The target was a DUF5988 family protein from Streptomyces.

Target sequence (residues carry no prefix): MGTPHRLTQSLLIALEGGPPEVPDTVRVQTAARPEKVAVAYYGRHEHYEFTGCHVPVQDGTAPLYRWTYSTKIAE

Starting antibody Fv (heavy chain H: and light chain L:, each numbered sequentially): VH: EVQLVESGGGLMRPGGSLKLSCAASGFTFRLYKMSWVRQTPEKRLEWVAYINPYETAAYYADTEKGRFTISRDNAKNTLYLQLSSLKIEDTAMYYCVRGPSDESGGLYWGQGTSVTVSS VL: DIKMTQSPSSMYASLGERVTFTCKASQDVYNFVSWFQQRPGKSPKTLIYRASTLADGVPSRFSGSGSGQDYSLTISSLEYEDMGVYFCLQTGDWSQTFGGGTKLELK

Structure prediction before any mutation:
């Protein structure tokens, strides 16, 4: 069985780019820092890629992800 | 109380350069997207640029075509707009606007600073 | 870019009337619409954001509604201080686009 128990842990990430109403930070469920993240944004996924950097957020720092592209969510 | 006070506007000739500033107070500046919006003499409102809270990325309207640079200094609670290669159509009132944050979607407008470009 | 069409460009109303402003988007903007009031000689002031959320300090006679491409702002009972120009803005896309404004004048 390959599913790690730690996949229920969460990580706060910072986002840059994409439509301006996309949140500045998002909490993702992950055991480890992903290289790529898809954020659901109404009828779309906004795709982000880890920049290698961390930025200050309200209560500490968070890894920064940069927008790459959008895809429509299949109906 | 939230305050946004723009400065640095003036009368310019075409081709000139000007740097606008916006002093912010009454909120945690580093948590907000910040924008510049201008109002033409015909009273049309046009978004110019916005910059993310982290000082890492900026986005521009196509109308400025690479002539403007938005920046911010979170340590000084200040937003900037560098205007270069000014044209007559850049004549407008320039507003500093506090954009949305994770907690608030409402925009907050400054007083404006006037830029006039004429030959 | 998404176009935001406001019409009419001006309207006349009497004190105490219900007044409705409309704004039509060229595509779905997912309720990311804000409404602003600009009184003569002043900077714009946010009234409504996210289609229907009343901004802090705005009188309850203002309300917003709509979805998809069609959005409206209503003043339930017009007061003298409500004179000015009303603008909509969409922020549901990369480009942020204002409507052309509707000037409200007293009959």
């Amino acid at each position: 069985m390959g599913t790690p128990h730690r996949l229920t842990q969460s990580l706060l990430i910072a986002l840059e780019g994409g439509p301006p109403e996309v949140p500045d930070t998002v909490r993702v469920q992950t055991a480890a820092r992903p290289e790529k993240v898809a954020v659901a944004y109404y009828g779309r996924h906004e795709h982000y890629e880890f920049t290698g950097c961390h930025v200050p957020v309200q209560d500490g720092t968070a890894p920064l992800y940069r927008w790459t592209y959008s895809t429509k969510i299949a109906e | 109380e939230v305050q946004l006070v723009e400065s640095g506007g003036g009368l310019m000739r075409p081709g000139g350069s000007l740097k606008l500033s916006c002093a912010a107070s009454g909120f945690t500046f580093r948590l907000y997207k910040m924008s510049w919006v201008r109002q033409t003499p015909e009273k049309r409102l046009e978004w110019v640029a916005y910059i993310n809270p982290y000082e890492t990325a900026a986005y521009y309207a196509d109308t400025e075509k690479g002539r403007f640079t938005i920046s911010r200094d979170n340590a000084k609670n200040t937003l900037y707009l560098q205007l270069s290669s000014l044209k007559i159509e850049d004549t407008a009132m320039y507003y500093c606007v506090r954009g949305p944050s994770d907690e608030s979607g409402g925009l907050y407008w400054g007083q404006g600073t006037s830029v006039t470009v004429s030959s | 870019d998404i176009k935001m069409t406001q019409s009419p460009s001006s309207m006349y109303a009497s004190l105490g009337e219900r007044v409705t402003f409309t704004c039509k988007a060229s595509q779905d903007v997912y309720n990311f619409v804000s409404w602003f009031q600009q009184r003569p000689g002043k900077s714009p002031k946010t009234l409504i954001y996210r289609a229907s959320t009343l901004a802090d300090g705005v009188p309850s006679r203002f309300s917003g509604s709509g979805s998809g491409q069609d959005y409206s702002l209503t003043i339930s009972s017009l007061e003298y201080e409500d004179m000015g120009v009303y603008f909509c803005l969409q922020t549901g896309d990369w480009s942020q686009t204002f409507g052309g404004g509707t000037k409200l004048e007293l009959k």

Every structure and binding outcome here came from computation, and none from experiment.

## Candidate 1: H:Y54 and L:R50

Our model estimated that H:Y54->L with L:R50->A sharply diminished binding relative to the starting design, the first incumbent. H:Y54 had rested against A14, V55 and L64 and hydrogen-bonded to the D24 backbone, while L:R50 formed a salt bridge with E21. The variant could not be placed reliably, and either loss could have been responsible.

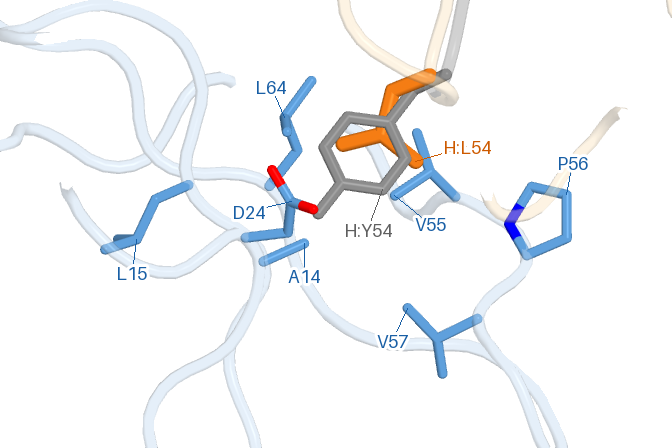
H:Y54->L overlaid on the incumbent's pose near A14, D24, V55 and L64, with the old side chain gray, the new one orange and target residues blue. In every panel, a dashed line is a polar contact in that particular model; the text follows the consensus of the predictions, so the two can differ.

## Candidate 2: H:L31 and L:D93

The H:L31->H, L:D93->E variant was predicted to bind more weakly than the incumbent. H:L31 had leaned on Q58, whereas histidine only grazed D24, and neighboring H:R30 lost its hydrogen bond to the V57 backbone. L:E93 remained peripheral, apparently offering little compensation.

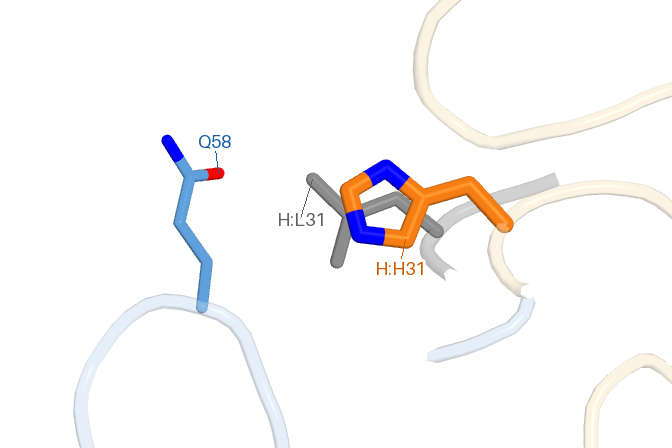
H:L31->H beside target Q58.

## Candidate 3: H:Y50 and L:T91

Introduced into the incumbent, H:Y50->L and L:T91->F produced a large loss in predicted binding. No dependable pose emerged. Both replacements removed hydroxyls, plausibly costing the hydrogen bonds from H:Y50 to the G18 backbone and from L:T91 to E21.

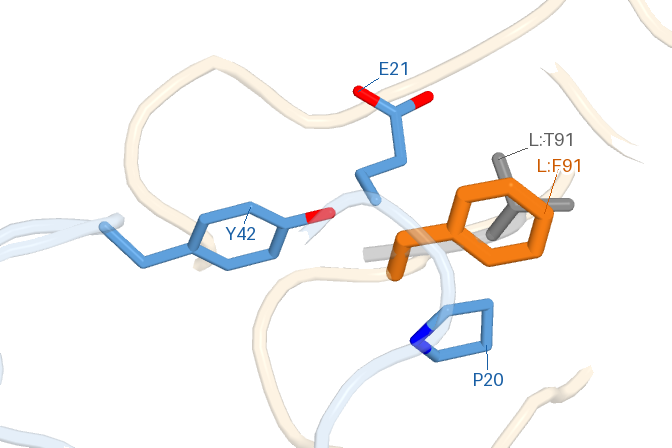
L:T91->F among target P20, E21 and Y42.

## Candidate 4: H:P53 and H:Y54

Computed against the incumbent, H:P53->V with H:Y54->F was about flat for binding and was not kept. Valine preserved the D24 contact, and phenylalanine lay against A14, D24 and V55. Although nearby contacts with E16, V57 and Q58 slipped away, the tyrosine hydroxyl appeared dispensable.

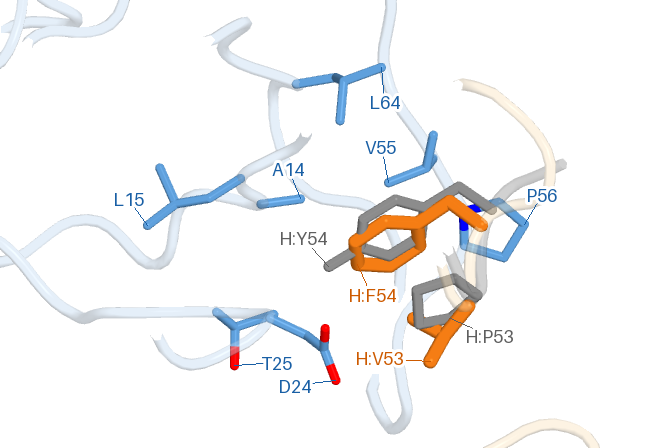
H:P53->V and H:Y54->F near target A14, D24 and V55.

## Candidate 5: H:Y50 and H:T56

Here's what H:Y50->E with H:T56->P did: it greatly lowered predicted affinity, leaving the pose uncertain. Glutamate removed the ring that had covered P20, and proline could not donate H:T56's hydrogen bond to E16. Proline may also have distorted the binder's loop.

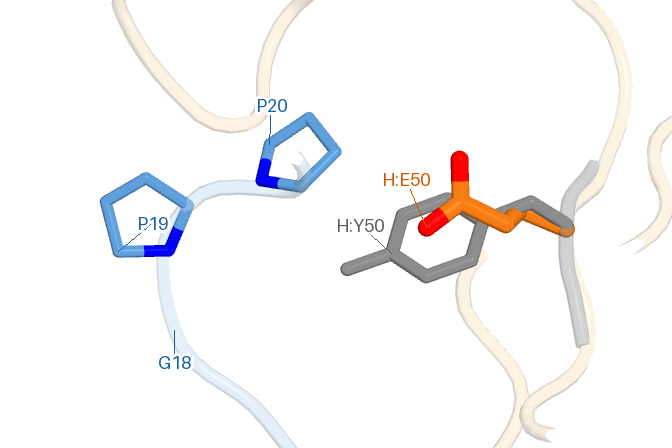
H:Y50->E overlaid on the incumbent's pose beside target G18, P19 and P20.

## Candidate 6: H:Y54 and L:D93

Our model estimated that H:Y54->M with L:D93->N severely weakened binding, and it found no convincing pose. Since L:D93 had only brushed P19 and P20, suspicion fell on methionine, a flexible substitute for the flat ring against A14, V55 and L64.

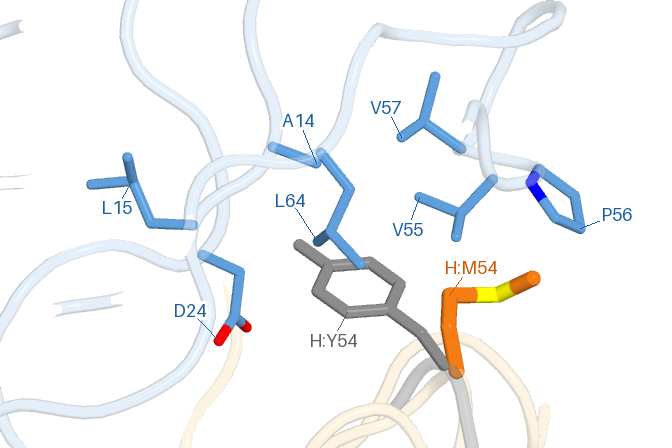
H:Y54->M overlaid on the incumbent's pose near target A14, V55 and L64.

## Candidate 7: L:R50 and L:G92

The L:R50->L, L:G92->L variant was a stronger predicted binder and became the incumbent. L:L50 traded the E21 salt bridge for packing against E21 and Y42. L:L92 settled against R44, which glycine had scarcely reached, while L:Y30 shifted from Y42 to R44 and L:N31 picked up Y42. Together, this packing seemed to outweigh the lost salt bridge and looser heavy-chain contacts with G17 and G18.

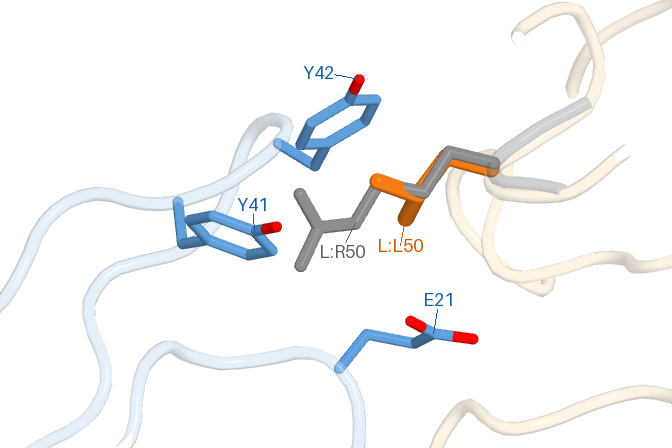
L:R50->L near target E21, Y41 and Y42, with the old binder overlaid on the new pose.

## Candidate 8: H:K33 and L:L92

Introducing H:K33->M and L:L92->R caused a steep loss in modelled binding, with no trustworthy pose. H:K33 had formed a salt bridge with D24 and hydrogen-bonded to the P20 and V22 backbones, chemistry that methionine lacks. Arginine may also have been repelled by the target's R44.

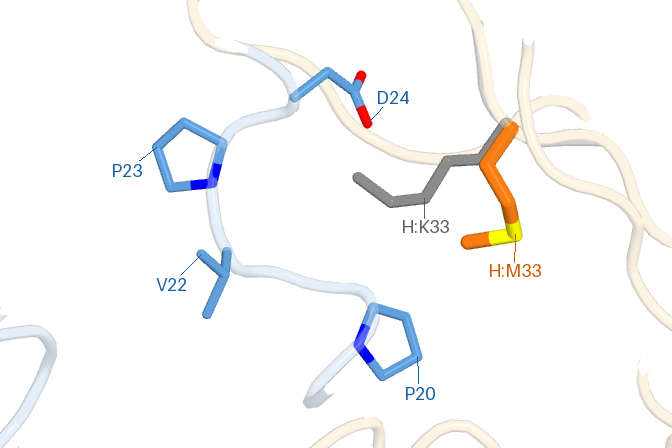
H:K33->M overlaid on the incumbent's pose beside target P20, V22 and D24.

## Candidate 9: H:D102 and L:W94

Computed against the incumbent, H:D102->E with L:W94->E came out roughly level and was set aside. H:E102 kept a hydrogen bond to T25 and escaped the like charge of D24, but gave up bonds to both residues' backbones. L:E94 bonded to the backbone of G18, which tryptophan had only skimmed in the incumbent. These gains and losses may have cancelled.

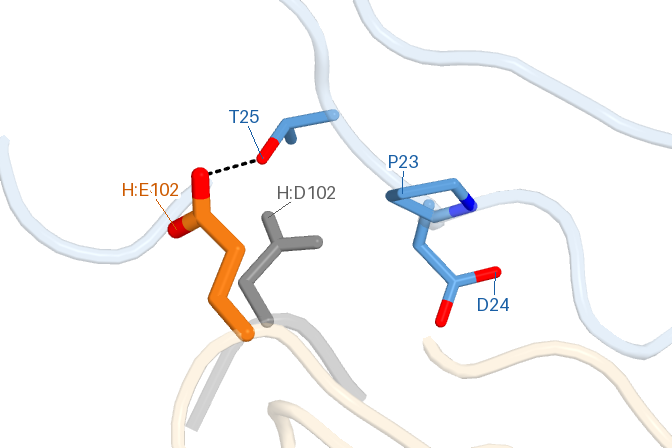
H:D102->E beside target P23, D24 and T25.

## Candidate 10: H:D102 and L:D93

As for H:D102->H with L:D93->M, the pair cut predicted affinity drastically and left no clear pose. With L:D93 making so little contact, the likelier cause was a bulky histidine disrupting H:D102's hydrogen bonds to D24 and T25.

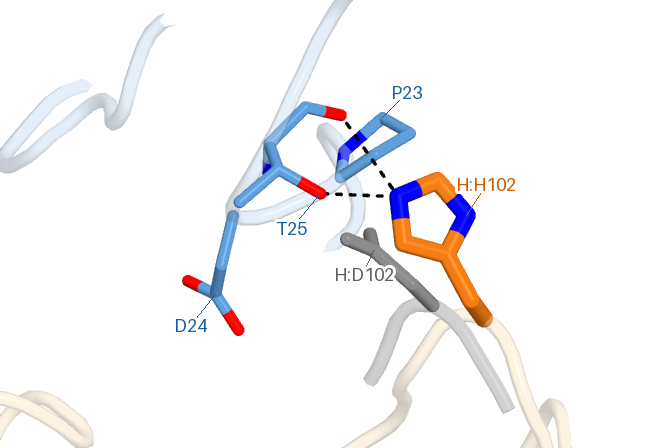
H:D102->H beside target P23, D24 and T25.

## Candidate 11: L:Y30 and L:L50

Our model estimated that L:Y30->F with L:L50->A greatly diminished binding. L:F30 kept R44 and exchanged K72 for Y42, but alanine fell short of E21 and Y42. L:N31 and L:L92 also lost their packing, suggesting that this whole light-chain patch had loosened.

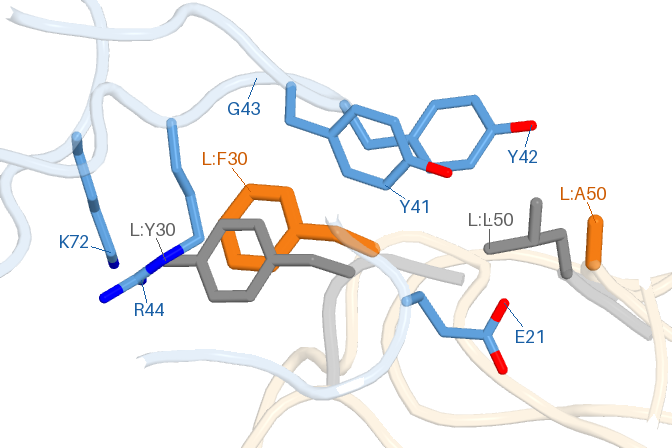
L:Y30->F and L:L50->A near target E21, Y42, R44 and K72.

## Candidate 12: H:D102 and L:L92

The H:D102->Y, L:L92->F variant was predicted to bind far more weakly than the incumbent, and its placement was unresolved. Large rings replaced both the compact hydrogen-bonding partner of D24 and T25 and the leucine against R44. Crowding at either site was plausible.

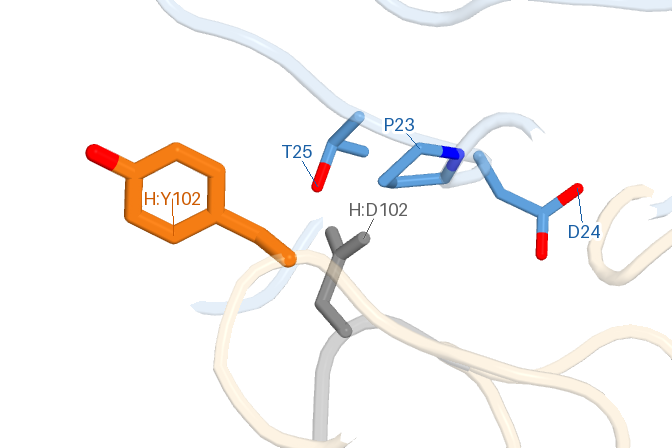
H:D102->Y beside target P23, D24 and T25.

## Candidate 13: H:Y54 and L:T91

Introduced together, H:Y54->F and L:T91->S produced a gain in predicted binding, and both were carried forward. Phenylalanine again met A14, D24 and V55, while serine kept the E21 hydrogen bond with less bulk. H:A57 gained contact with E16, though H:R30 and H:N52 lost hydrogen bonds. The contacts did not clearly explain the improvement.

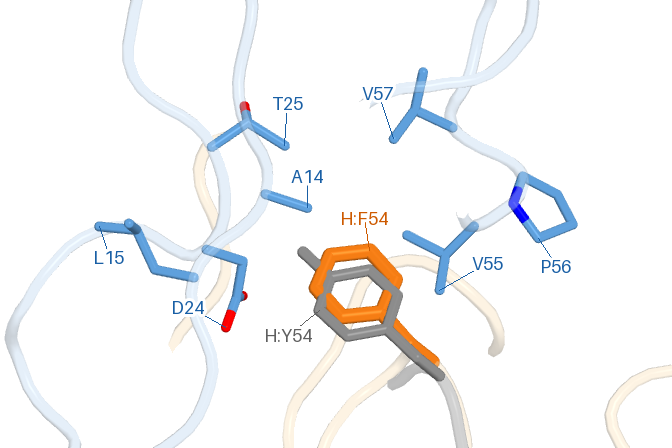
H:Y54->F against target A14, D24 and V55.

## Candidate 14: L:F32 and L:L50

Computed against the new incumbent, L:F32->L with L:L50->A was strongly negative for binding. L:L32 still reached E21, Y41 and Y42, while L:A50 kept Y42 but lost E21. Such modest changes hardly accounted for the drop, although the smaller side chains probably buried less surface.

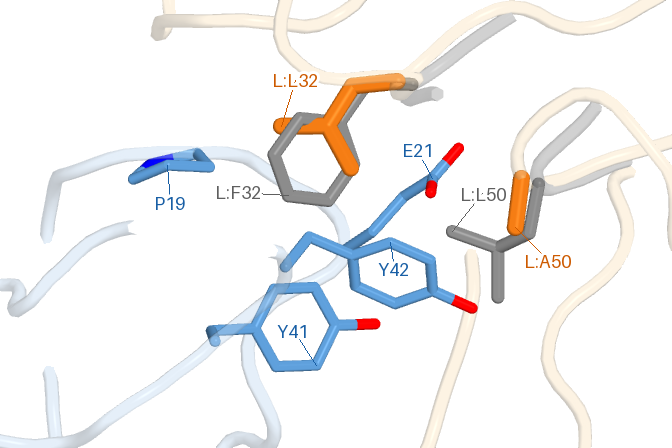
L:F32->L and L:L50->A near target E21, Y41 and Y42.

## Candidate 15: H:K33 and L:L92

Here's what H:K33->L with L:L92->P did: it lowered expected affinity dramatically, and no credible pose remained. Once again, a nonpolar side chain replaced the positive charge facing D24. Proline may additionally have bent the binder's loop away from R44.

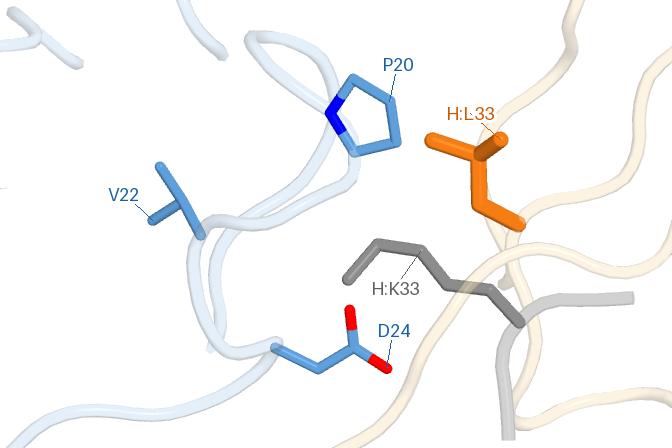
H:K33->L beside target P20, V22 and D24.

## Candidate 16: L:L92 and L:D93

Our model estimated that L:L92->Y with L:D93->I diminished binding. Yet tyrosine added hydrogen bonds with Y41, Y42 and R44, and isoleucine stayed marginal. L:Y30 moved off R44 and K72 onto Y42, so the local gains may have come at a neighbor's expense.

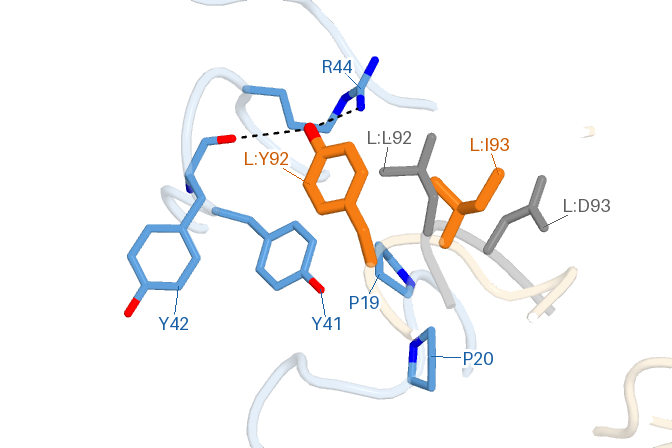
L:L92->Y and L:D93->I near target P19, Y41, Y42 and R44.

## Candidate 17: L:T53 and L:W94

The L:T53->N, L:W94->H variant was predicted to bind more strongly and took over as incumbent. Where tryptophan had lightly touched G18 and P20, histidine nestled against G17, G18 and W67 and hydrogen-bonded to the G18 backbone. L:N53 merely grazed Y42. A smaller, polar ring may suit the exposed backbone of the target's glycines, though neither replacement was tested alone.

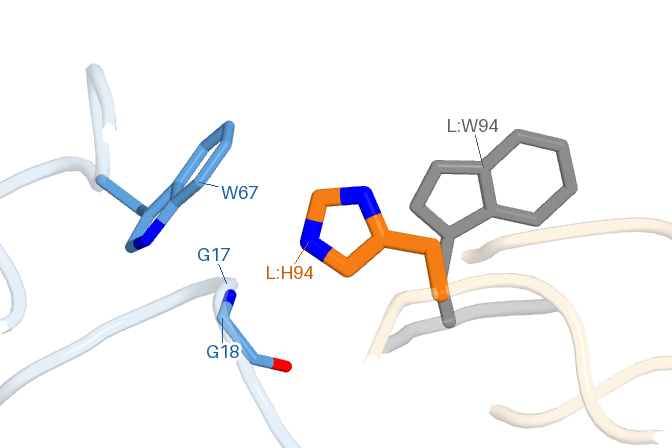
L:W94->H beside target G17, G18 and W67.

## Candidate 18: H:S104 and H:G105

Introduced into the incumbent, H:S104->G and H:G105->P produced essentially no net change in predicted binding and were not kept. Neither position engaged the target steadily before or after. Contacts with G17, G18 and P23 were lost elsewhere, at no evident cost.

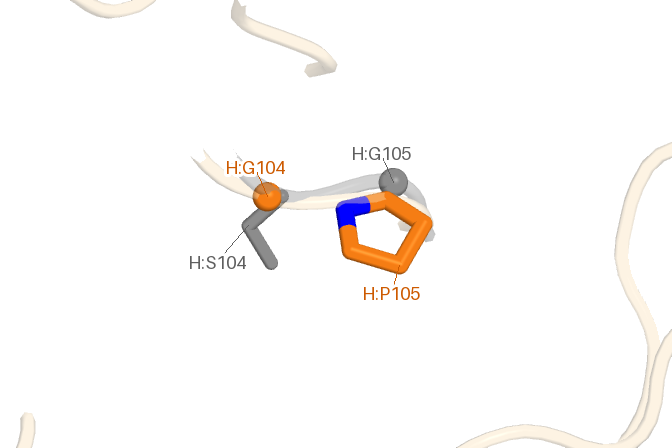
H:S104->G and H:G105->P, with no target residue close enough to draw.

## What the predictions favored

Candidate 17 was the overall best, with far better predicted binding than the start. It carried H:Y54->F, L:R50->L, L:T53->N, L:T91->S, L:G92->L and L:W94->H.

Final sequence: VH: EVQLVESGGGLMRPGGSLKLSCAASGFTFRLYKMSWVRQTPEKRLEWVAYINPFETAAYYADTEKGRFTISRDNAKNTLYLQLSSLKIEDTAMYYCVRGPSDESGGLYWGQGTSVTVSS VL: DIKMTQSPSSMYASLGERVTFTCKASQDVYNFVSWFQQRPGKSPKTLIYLASNLADGVPSRFSGSGSGQDYSLTISSLEYEDMGVYFCLQSLDHSQTFGGGTKLELK

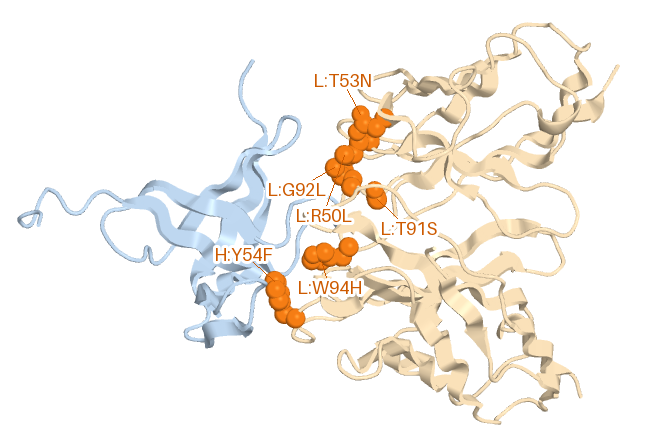
The final complex, with the target pale blue, the binder pale orange and side chains that differ from the start as orange spheres.

Along the target's E16 to T25 stretch, the predictions favored well-placed polar groups: a positive H:K33 facing D24 and nearby backbone, an acidic residue at H:102 bonding to T25, and a small hydroxyl-bearing residue at L:91 for E21. H:T56 held E16, while H:Y50, H:Y59 and L:H94 bonded to the backbone at G17 and G18.

On either side, they favored snug packing: an aromatic ring at H:54 against A14 and V55, L:F32 and L:L50 over E21 and Y42, and L:Y30 and L:L92 against R44.

Because replacements came in pairs, the warnings remained inferences. The predictions disfavored candidates with nonpolar residues at H:33, rings at H:102 or L:91, alanine at L:50, or no ring at H:50, H:54 or L:32. Every candidate that replaced L:L92 also fared worse, even the one that added hydrogen bonds.